# Side-chain recognition between a nanobody and a PemK/MazF toxin

The target was a PemK/MazF family toxin of a type II toxin-antitoxin system from Fructobacillus, possibly a single domain of it.

Target sequence: MYRPRQGDIIWLDFDPALGIEIKKRRPALVVSSNKFHVITKMVLVVPITSQLRKWKSRFLLNGYQVKGQVNTNQLYSFDLSQRRPIFIQKFKKQDFYQVMDLIHGNFDDSSIHKKKPLGLFLFHLNTLPNKSGTRIIRVI

Starting nanobody, numbered sequentially along the chain: QVQLVESGGGLVQVGGSLRLSCVVSGSIFSLLLMGWYRQAPGKRREMVADIVINGNTNYAGSVKGRFTISRDNAKKTSYLQMNNVKPEDTGVYYCRLEDYGSYWGQGTQVTVSS

Co-folded model of the target and the binder:
């Protein structure tokens, strides 16, 4: 049996679904850690959709066999045992960090409206100057 | 709108060979899974073979070793090479595409005669 891992693009059943939830069999990106999967028996995924939007929460796939956008607005927690997951390909590390930035942004209610490259922040978390408490190196 | 057009069906003698083709046209993003199903008279439609965009293939046990599925992504086409055909291979063969939607062709008749 295939066991999904973080960064896998998989193809799975989203049904049953209600309302505006994603329906049918769709590709998705596995975002949960392997530790989360072991502890909870669940996998967190974000769907990949062919309905393209110019929303900041969308990440367009480039250089993948799967085409479409990662929809970071719809985070699902699934037991995949009944959802017939099929592995397609691995997500690129740099793209994964950008998607995680978008997902994290969904939890940010601060008044800061400027987009920060969370990928740069994650790369430099261990190197932030604690004395000054002010410098963050950004990758453009 | 997505359209699937099968071709290559017809009459074939027992032990012979036939190649089915399915061309996909219309607004499609990914060709995640392409496949072939068949339906004999009085029987349920059954999977024959499929191929995932990553190249992985699956075959029904009754055709394994005799049929080969392949795909040409540039031409948006799947192929079913049917070798050493048997009378039980007779039926209507349907092209299937799974992408963000699920799509079927209209079917092509394959008749195996002795």
């Amino acid at each position: 049996m295939y066991r999904p891992r973080q960064g896998d693009i998989i193809w799975l059943d989203f049904d049953p679904a209600l309302g505006i939830e994603i329906k049918k069999r769709r590709p998705a990106l596995v975002v949960s850690s392997n530790k989360f999967h072991v502890i909870t028996k669940m996998v967190l995924v974000v769907p990949i959709t062919s309905q393209l939007r110019k929303w900041k929460s969308r990440f367009l796939l480039n250089g993948y066999q799967v085409k479409g956008q990662v929809n970071t607005n719809q985070l699902y927690s699934f037991d995949l045992s009944q959802r017939r997951p099929i592995f397609i390909q691995k997500f690129k590390k740099q793209d994964f960090y950008q998607v995680m930035d978008l997902i994290h942004g969904n939890f940010d209610d601060s008044s800061i409206h400027k987009k920060k490259p969370l990928g740069l922040f994650l790369f430099h978390l261990n190197t932030l100057p604690n004395k000054s408490g002010t410098r963050i190196i950004r990758v453009i | 709108q997505v359209q699937l057009v099968e071709s290559g069906g017809g009459l074939v003698q027992v032990g012979g060979s036939l190649r089915l083709s399915c061309v996909v046209s219309g607004s499609i993003f990914s060709l995640l899974l392409m496949g072939w199903y068949r339906q004999a008279p009085g029987k349920r439609r059954e999977m024959v073979a499929d191929i995932v965009i990553n190249g992985n293939t699956n075959y029904a046990g009754s055709v394994k070793g005799r049929f080969t599925i392949s795909r040409d992504n540039a031409k948006k086409t799947s192929y079913l090479q049917m070798n050493n055909v048997k009378p039980e291979d007779t039926g209507v063969y349907y092209c299937r595409l799974e992408d963000y939607g699920s799509y079927w062709g209209q079917g092509t008749q394959v008749t195996v005669s002795s």

Every structure and effect on binding described here was a computational judgment of a modelled interface, and none was measured.

## 1. p.Tyr100Trp

The CDR3 mutation p.Tyr100Trp came out behind the starting design in the prediction. The binder's Tyr100 had rested against target Pro27, Thr49 and Ser50, with hydrogen bonds from its backbone to Arg26 and to the backbone of Lys67. The mutant could not be placed reliably. Tryptophan is bulkier and lacks the hydroxyl that probably reached Lys67, so aromatic character alone seemed insufficient. The starting design remained the template.

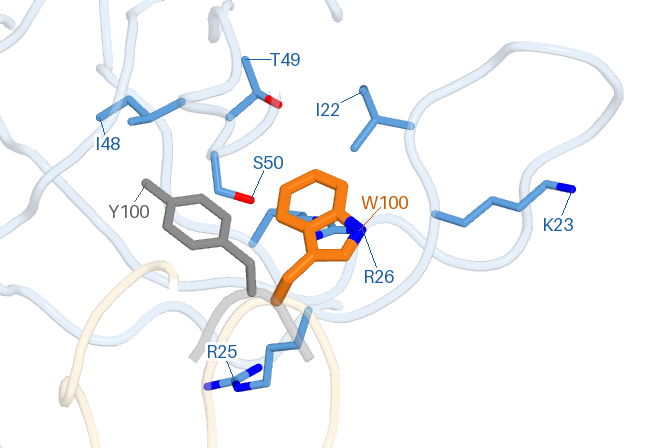
p.Tyr100Trp laid onto the earlier pose near target Arg26, Thr49 and Ser50, with the old side chain gray, the new one orange and target residues blue. These views use one predicted model apiece and draw its polar contacts as dashes; the discussion ignores those that don't recur across predictions.

## 2. p.Ser30Asn

In CDR1, p.Ser30Asn came out about level with the template in the prediction. Asparagine preserved the serine's hydrogen bond to the backbone of target Lys67 and also leaned against Val66 and Lys67. Either small polar side chain apparently suited this loop, and the extra contact brought no clear gain. The template was unchanged.

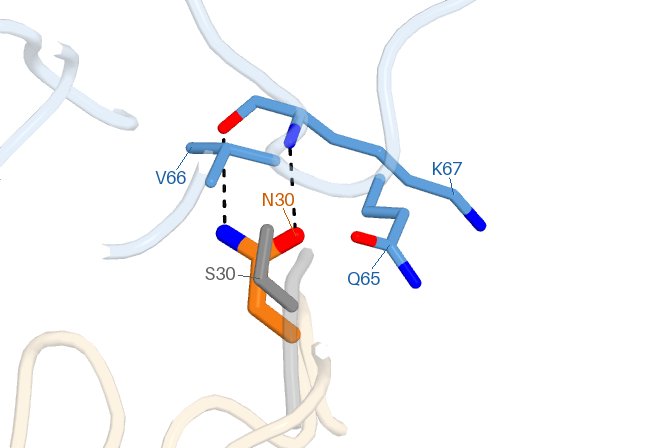
p.Ser30Asn beside target Gln65, Val66 and Lys67.

## 3. p.Ile53Val and p.Tyr100His

The mutant combining p.Ile53Val with p.Tyr100His underperformed in silico and was dropped. Binder Ile53, in CDR2, had touched target Gln65 and hydrogen-bonded to it through the main chain. Valine is shorter, and histidine cannot reach as far as tyrosine toward target Lys67. Either loss might have mattered, but no dependable pose emerged to distinguish them.

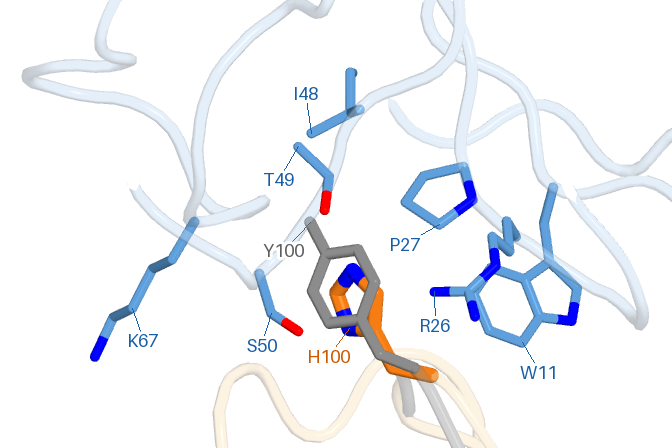
p.Tyr100His among target Pro27, Thr49, Ser50 and Lys67.

## 4. p.Asn58Arg

The CDR2 mutation p.Asn58Arg was computed to be favorable, and the mutant became the template. Neither asparagine nor arginine made persistent contact with the target, so the contacts left the improvement unexplained.

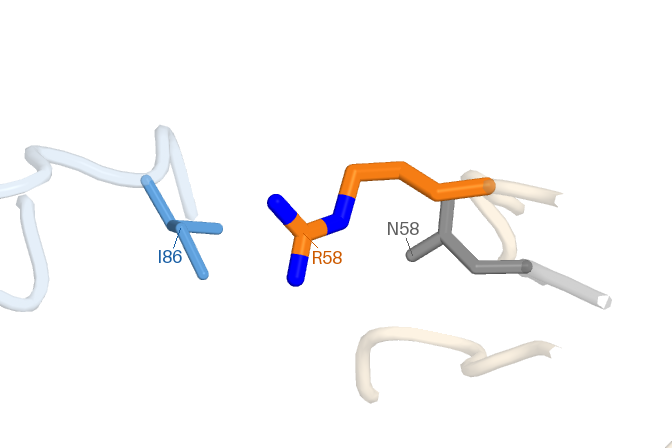
p.Asn58Arg shown with target Ile86.

## 5. p.Ser30Tyr and p.Leu32Phe

Together, p.Ser30Tyr and p.Leu32Phe came out far behind in the prediction. In the template's CDR1, Ser30 bonded to the backbone of target Lys67, while Leu32 nestled among target Trp11, Pro27 and Val66. The mutant's position on the toxin was uncertain. Aromatic rings may have crowded a surface suited to smaller side chains, though neither mutation could be blamed individually. Both were discarded.

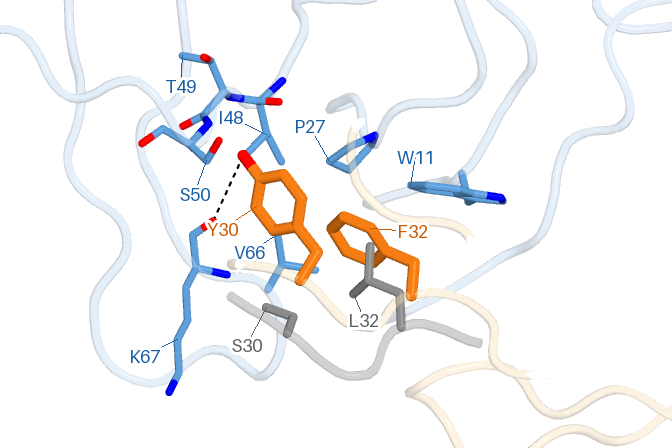
p.Ser30Tyr and p.Leu32Phe near target Trp11, Pro27, Val66 and Lys67.

## 6. p.Ile53Val and p.Tyr100Glu

Pairing p.Ile53Val with p.Tyr100Glu was computed to be strongly unfavorable, and the template stood. Glutamate might seem a natural partner for target Arg26 and Lys67, but the tyrosine had supplied a broad packing surface and a bond to the lysine's backbone. A carboxylate can neither replace a ring nor donate a hydrogen bond. With no reliable pose, the contribution of valine beside target Gln65 remained unknown.

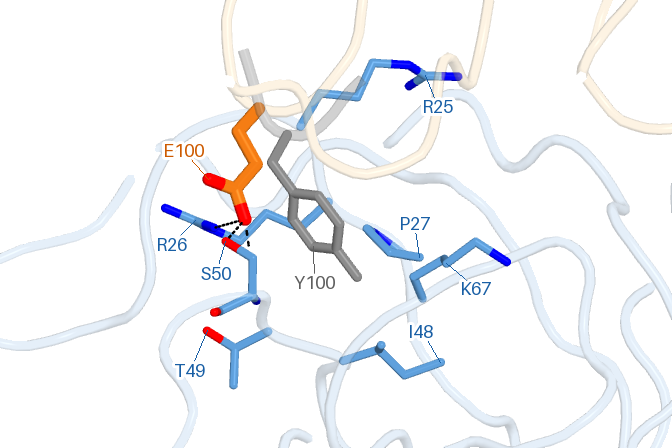
p.Tyr100Glu near target Arg25, Arg26, Pro27 and Lys67.

## 7. p.Tyr100Gln

On its own, p.Tyr100Gln underperformed by a wide margin in silico and was not kept. The model could no longer settle on a binding mode. Glutamine can form hydrogen bonds, but has no ring to lay against target Arg26, Pro27, Thr49 and Ser50. Considered alongside tryptophan, it suggested that the site needed tyrosine's particular combination of shape and polar tip.

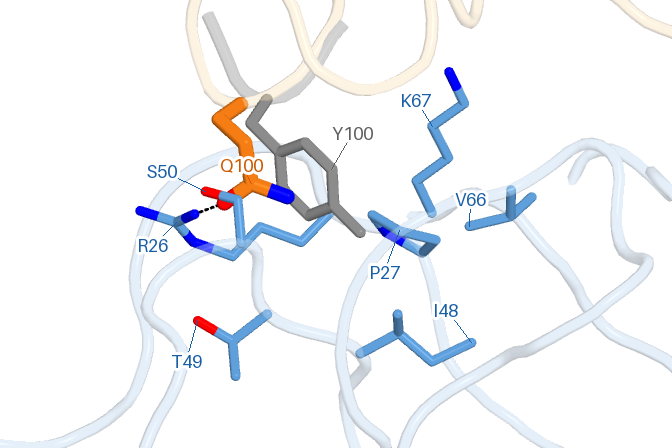
p.Tyr100Gln among target Arg26, Pro27, Thr49 and Ser50.

## 8. p.Ser30Asn and p.Asn54Thr

The mutant carrying p.Ser30Asn and p.Asn54Thr came out ahead in the prediction and became the template. Binder Asn30 bonded to the backbones of target Gln65 and Lys67 and lay against Val66 and Lys67.

In CDR2, Asn54 had touched target Ile88 and bonded to the backbones of Phe87 and Ile88. Threonine kept the Ile88 bond and packed against Gln65, Ile88 and Gln89, plausibly because it offers a methyl group beside its hydroxyl. Contact with target Ile86 passed from binder Val52 to Arg58. The earlier neutrality of p.Ser30Asn pointed toward threonine or the combination, but threonine was never tested alone.

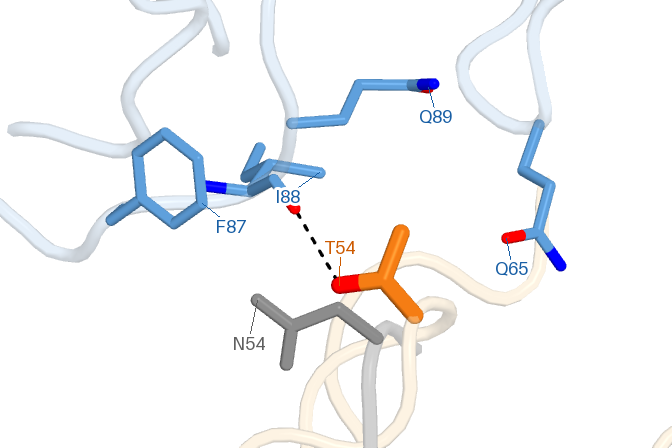
p.Asn54Thr beside target Gln65, Phe87, Ile88 and Gln89.

## 9. p.Phe29Tyr and p.Ile53Leu

Combining p.Phe29Tyr and p.Ile53Leu was computed to be highly unfavorable. Binder Phe29, in CDR1, had lain against target Ser50, Lys67 and Gly68, and Ile53 against Gln65. The mutant lacked a trustworthy pose. An added hydroxyl or a shifted branch point could have disturbed a close fit, conservative as both changes looked. Neither was carried forward.

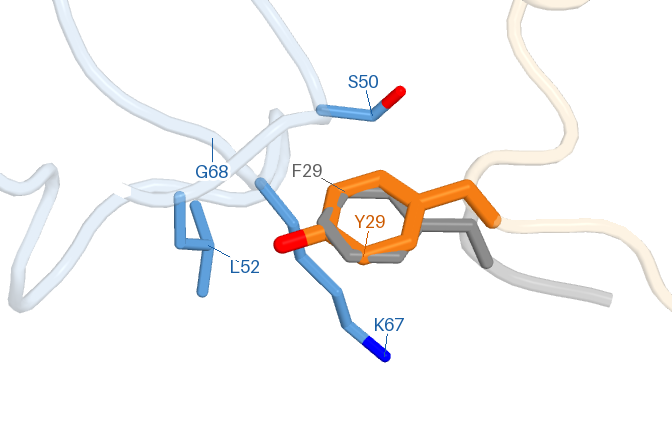
p.Phe29Tyr near target Ser50, Leu52, Lys67 and Gly68.

## 10. p.Asp50Glu

With p.Asp50Glu in CDR2, the mutant greatly outperformed the template in silico and replaced it. Aspartate had made no lasting target contact, whereas glutamate formed a salt bridge with target Arg25. The charge was the same, so the extra methylene probably supplied the necessary reach. Binder Val52 also gained contact with target Trp11, Ile86 and Ile88, suggesting that the loop had seated more closely on the hydrophobic strand surface.

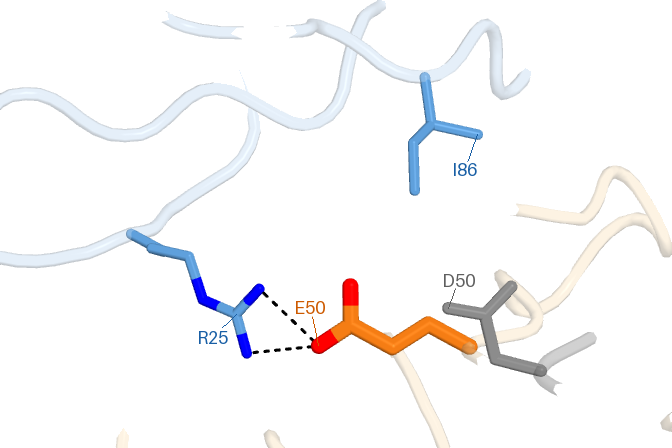
p.Asp50Glu with target Arg25 and Ile86.

## 11. p.Asn30Arg and p.Tyr100Phe

The pair p.Asn30Arg and p.Tyr100Phe fell far behind in the prediction and was set aside. No well-defined complex emerged. Arginine put a long cation where asparagine had bonded to the backbones of target Gln65 and Lys67. Phenylalanine retained a ring but lacked the hydroxyl presumed to bond with Lys67. Both mutations threatened the same target loop, and their effects could not be separated.

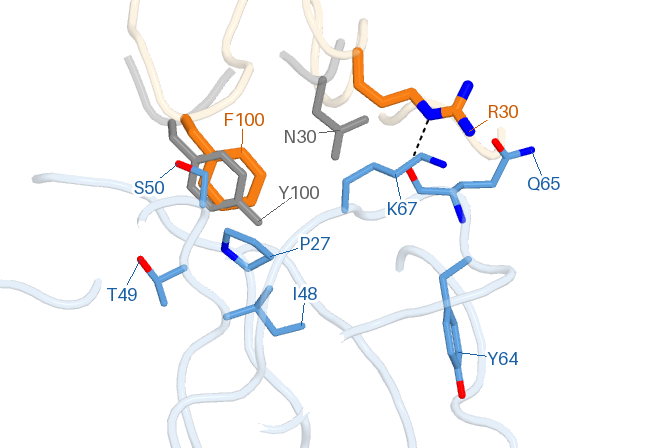
p.Tyr100Phe and p.Asn30Arg near target Pro27, Ser50, Gln65 and Lys67.

## 12. p.Leu33Phe and p.Thr54Met

Introducing p.Leu33Phe with p.Thr54Met was computed to be very unfavorable, leaving the template in place. Phenylalanine in CDR1 still met target Trp11, as leucine had. Methionine touched target Gln65, Ile88 and Gln89, but the threonine's bond to the Ile88 backbone disappeared. Binder Val52 lost target Trp11 and Ile88, and Asn30 lost Val66. The larger side chains may have held neighboring residues away from the toxin.

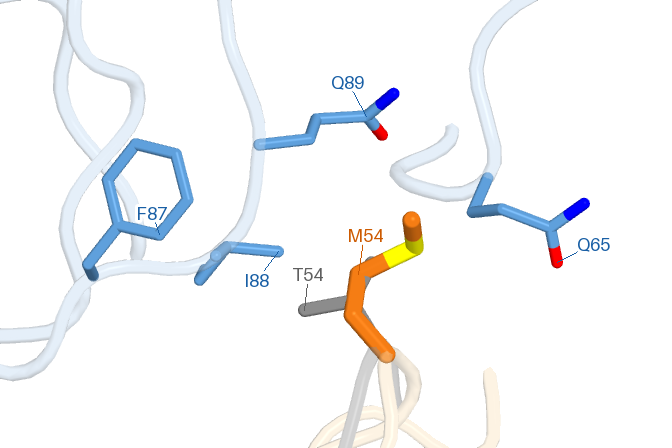
p.Thr54Met beside target Gln65, Ile88 and Gln89.

## 13. p.Asn30Gln

The mutation p.Asn30Gln underperformed severely in silico and was rejected. Glutamine reproduced the asparagine's backbone bonds and packing along target Gln65, Val66 and Lys67. Elsewhere, binder Arg58 lost its bond to the backbone of target Arg84, while Glu98 gained contact with target Arg25 and binder Arg96 was no longer close to it. The longer amide may have shifted the nanobody, but the contacts hardly explained so large a penalty.

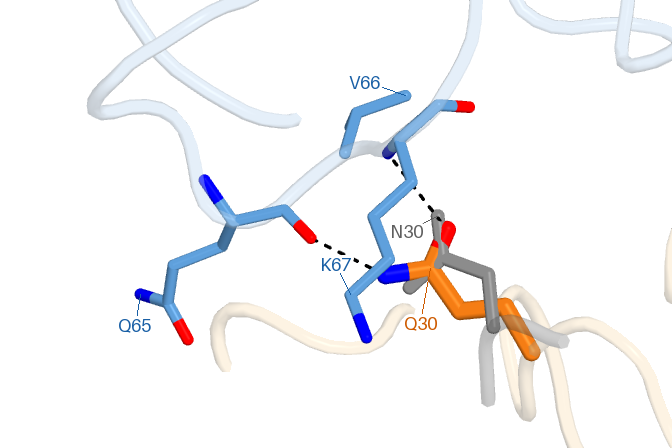
p.Asn30Gln beside target Gln65, Val66 and Lys67.

## 14. p.Tyr59His and p.Tyr100Ala

A mutant with p.Tyr59His and p.Tyr100Ala came out far behind in the prediction and was not retained. In CDR2, Tyr59 had only grazed target Arg84, and histidine made no stable contact. Tyr100 had spanned target Arg26, Pro27, Ile48, Thr49 and Ser50 and bonded to Lys67, whereas alanine merely brushed Ser50. Binder Asn30 also lost its Gln65 bond and Val66 contact. Removing the Tyr100 ring was the likelier cause, although this pairing did not isolate it.

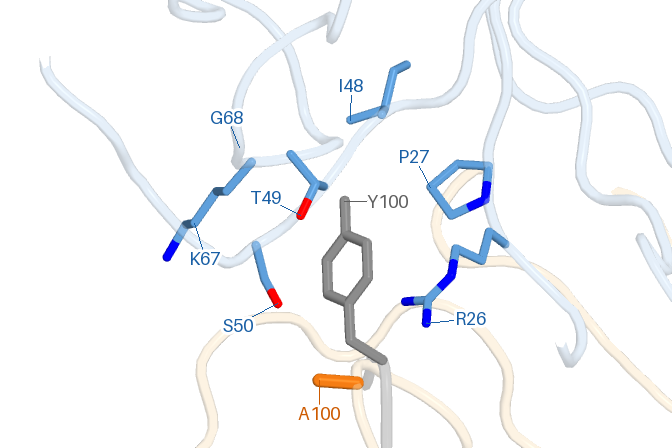
p.Tyr100Ala among target Pro27, Ile48, Thr49 and Ser50.

## 15. p.Leu33Tyr

By itself, p.Leu33Tyr was computed to be unfavorable, so leucine stayed. Tyrosine kept the contact with target Trp11 and extended to Arg25. Binder Glu50 gained contact with target Ile86, and Glu98 a hydrogen bond to Trp11. However, binder Arg58 lost both Ile86 and its bond to the Arg84 backbone, and binder Arg96 no longer lay near Arg25. As with the phenylalanine mutant, a ring here seemed to rearrange the surrounding interface at a net cost.

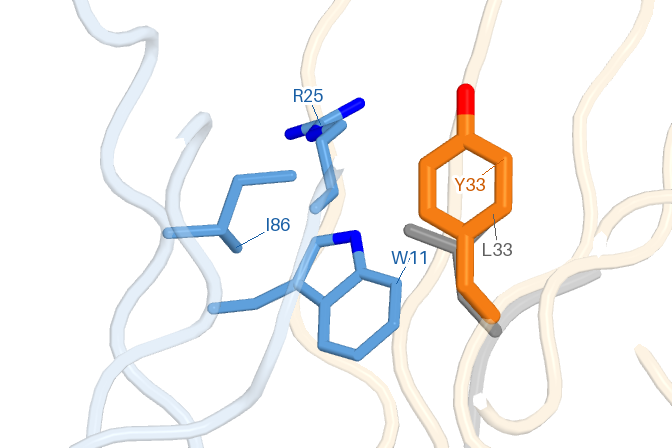
p.Leu33Tyr near target Trp11, Arg25 and Ile86.

## 16. p.Val52Gly

The CDR2 mutant p.Val52Gly trailed far behind in the prediction and was discarded. Valine had sat among target Trp11, Ile86 and Ile88, and without it the nanobody could not be positioned with confidence. Glycine probably left this hydrophobic patch uncovered and may also have loosened the loop.

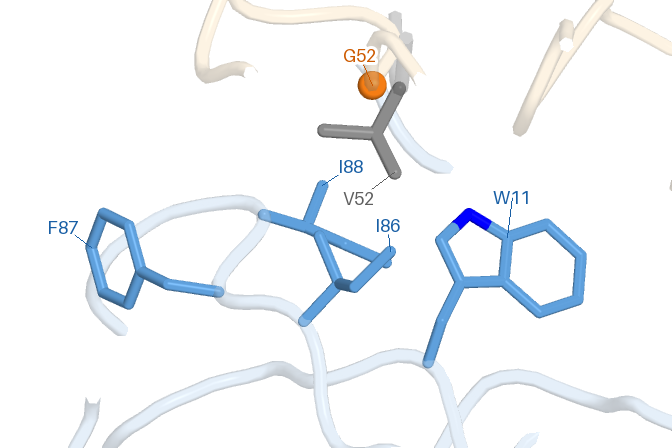
p.Val52Gly facing target Trp11, Ile86 and Ile88.

## 17. p.Asn30Trp and p.Ile53Thr

Jointly, p.Asn30Trp and p.Ile53Thr underperformed heavily in silico, and the template was kept. The modelled binding mode became unreliable. Tryptophan replaced the compact amide along target Gln65 to Lys67, while threonine offered less nonpolar surface to Gln65. Crowding would fit the other large replacements at binder position 30, but either mutation could have contributed.

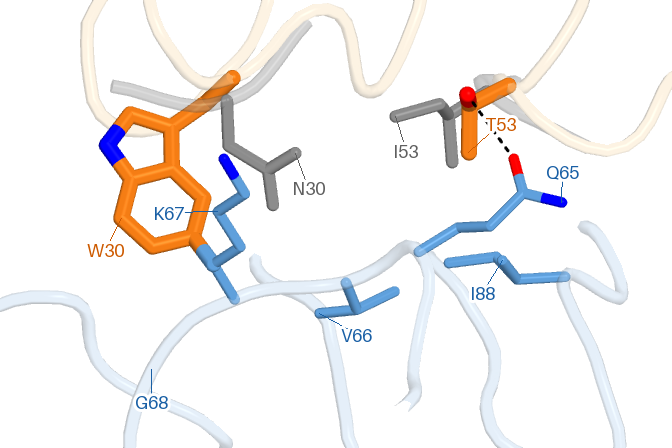
p.Asn30Trp and p.Ile53Thr near target Gln65, Val66, Lys67 and Ile88.

## 18. p.Arg96Met and p.Tyr100His

The CDR3 mutations p.Arg96Met and p.Tyr100His were together computed to be strongly unfavorable and were not adopted. Methionine removed a positive charge near target Arg25 but formed no consistent contact. Histidine still touched target Pro27, Thr49 and Ser50, yet lost Arg26, Ile48 and the bond to the Lys67 backbone. Those losses may have outweighed any relief of repulsion, though the effect of methionine alone was unknown.

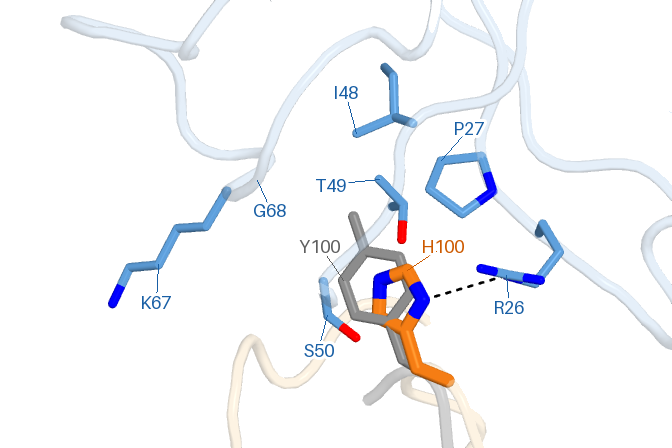
p.Tyr100His with target Arg26, Pro27, Ile48, Ser50 and Lys67.

## The resulting design

The best design was mutant 10, carrying p.Ser30Asn, p.Asp50Glu, p.Asn54Thr and p.Asn58Arg. It came out far ahead of the starting nanobody in the prediction, with a confidently modelled interface.

Final sequence: QVQLVESGGGLVQVGGSLRLSCVVSGSIFNLLLMGWYRQAPGKRREMVAEIVITGNTRYAGSVKGRFTISRDNAKKTSYLQMNNVKPEDTGVYYCRLEDYGSYWGQGTQVTVSS

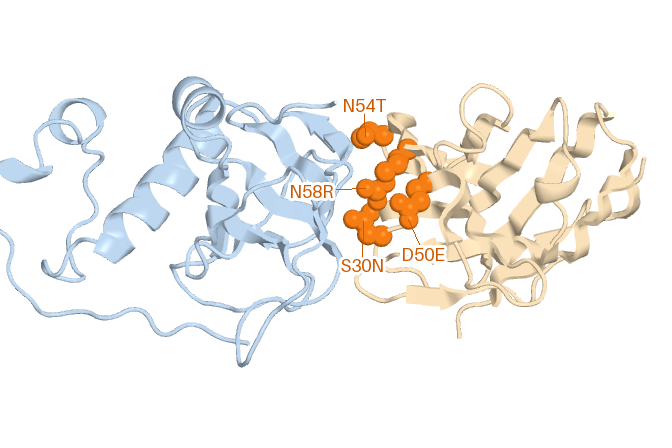
The whole final complex, with the target pale blue, the binder pale orange and side chains that differ from the start as orange spheres.

## What the target wanted from a binder

The predictions favored an acidic side chain long enough to reach target Arg25. Binder Glu50 brought the largest computed gain, and Glu98 also paired with that arginine. The hydrophobic surface around target Trp11 suited aliphatic residues: binder Leu32, Leu33 and especially Val52, which also covered Ile86 and Ile88.

Exposed target backbone suited compact polar groups, with binder Asn30 addressing Gln65 and Lys67, Thr54 addressing Ile88, and Asn56 addressing Phe87. Arginine was preferred to asparagine at binder position 58, where it eventually touched target Ile86 and bonded to the Arg84 backbone despite nearby positive charges. Tyrosine was favored at binder position 100, its ring lying between target Pro27 and Ser50 and its hydroxyl probably reaching the Lys67 backbone.

The predictions argued against replacing Tyr100, stripping the side chain from Val52, placing a ring at position 33 or going beyond asparagine's size at position 30. Binder Phe29, Leu32 and Ile53 were changed only in paired mutations, so the case for keeping them was less direct. Overall, the modelled interface favored side chains of the appropriate length over added bulk.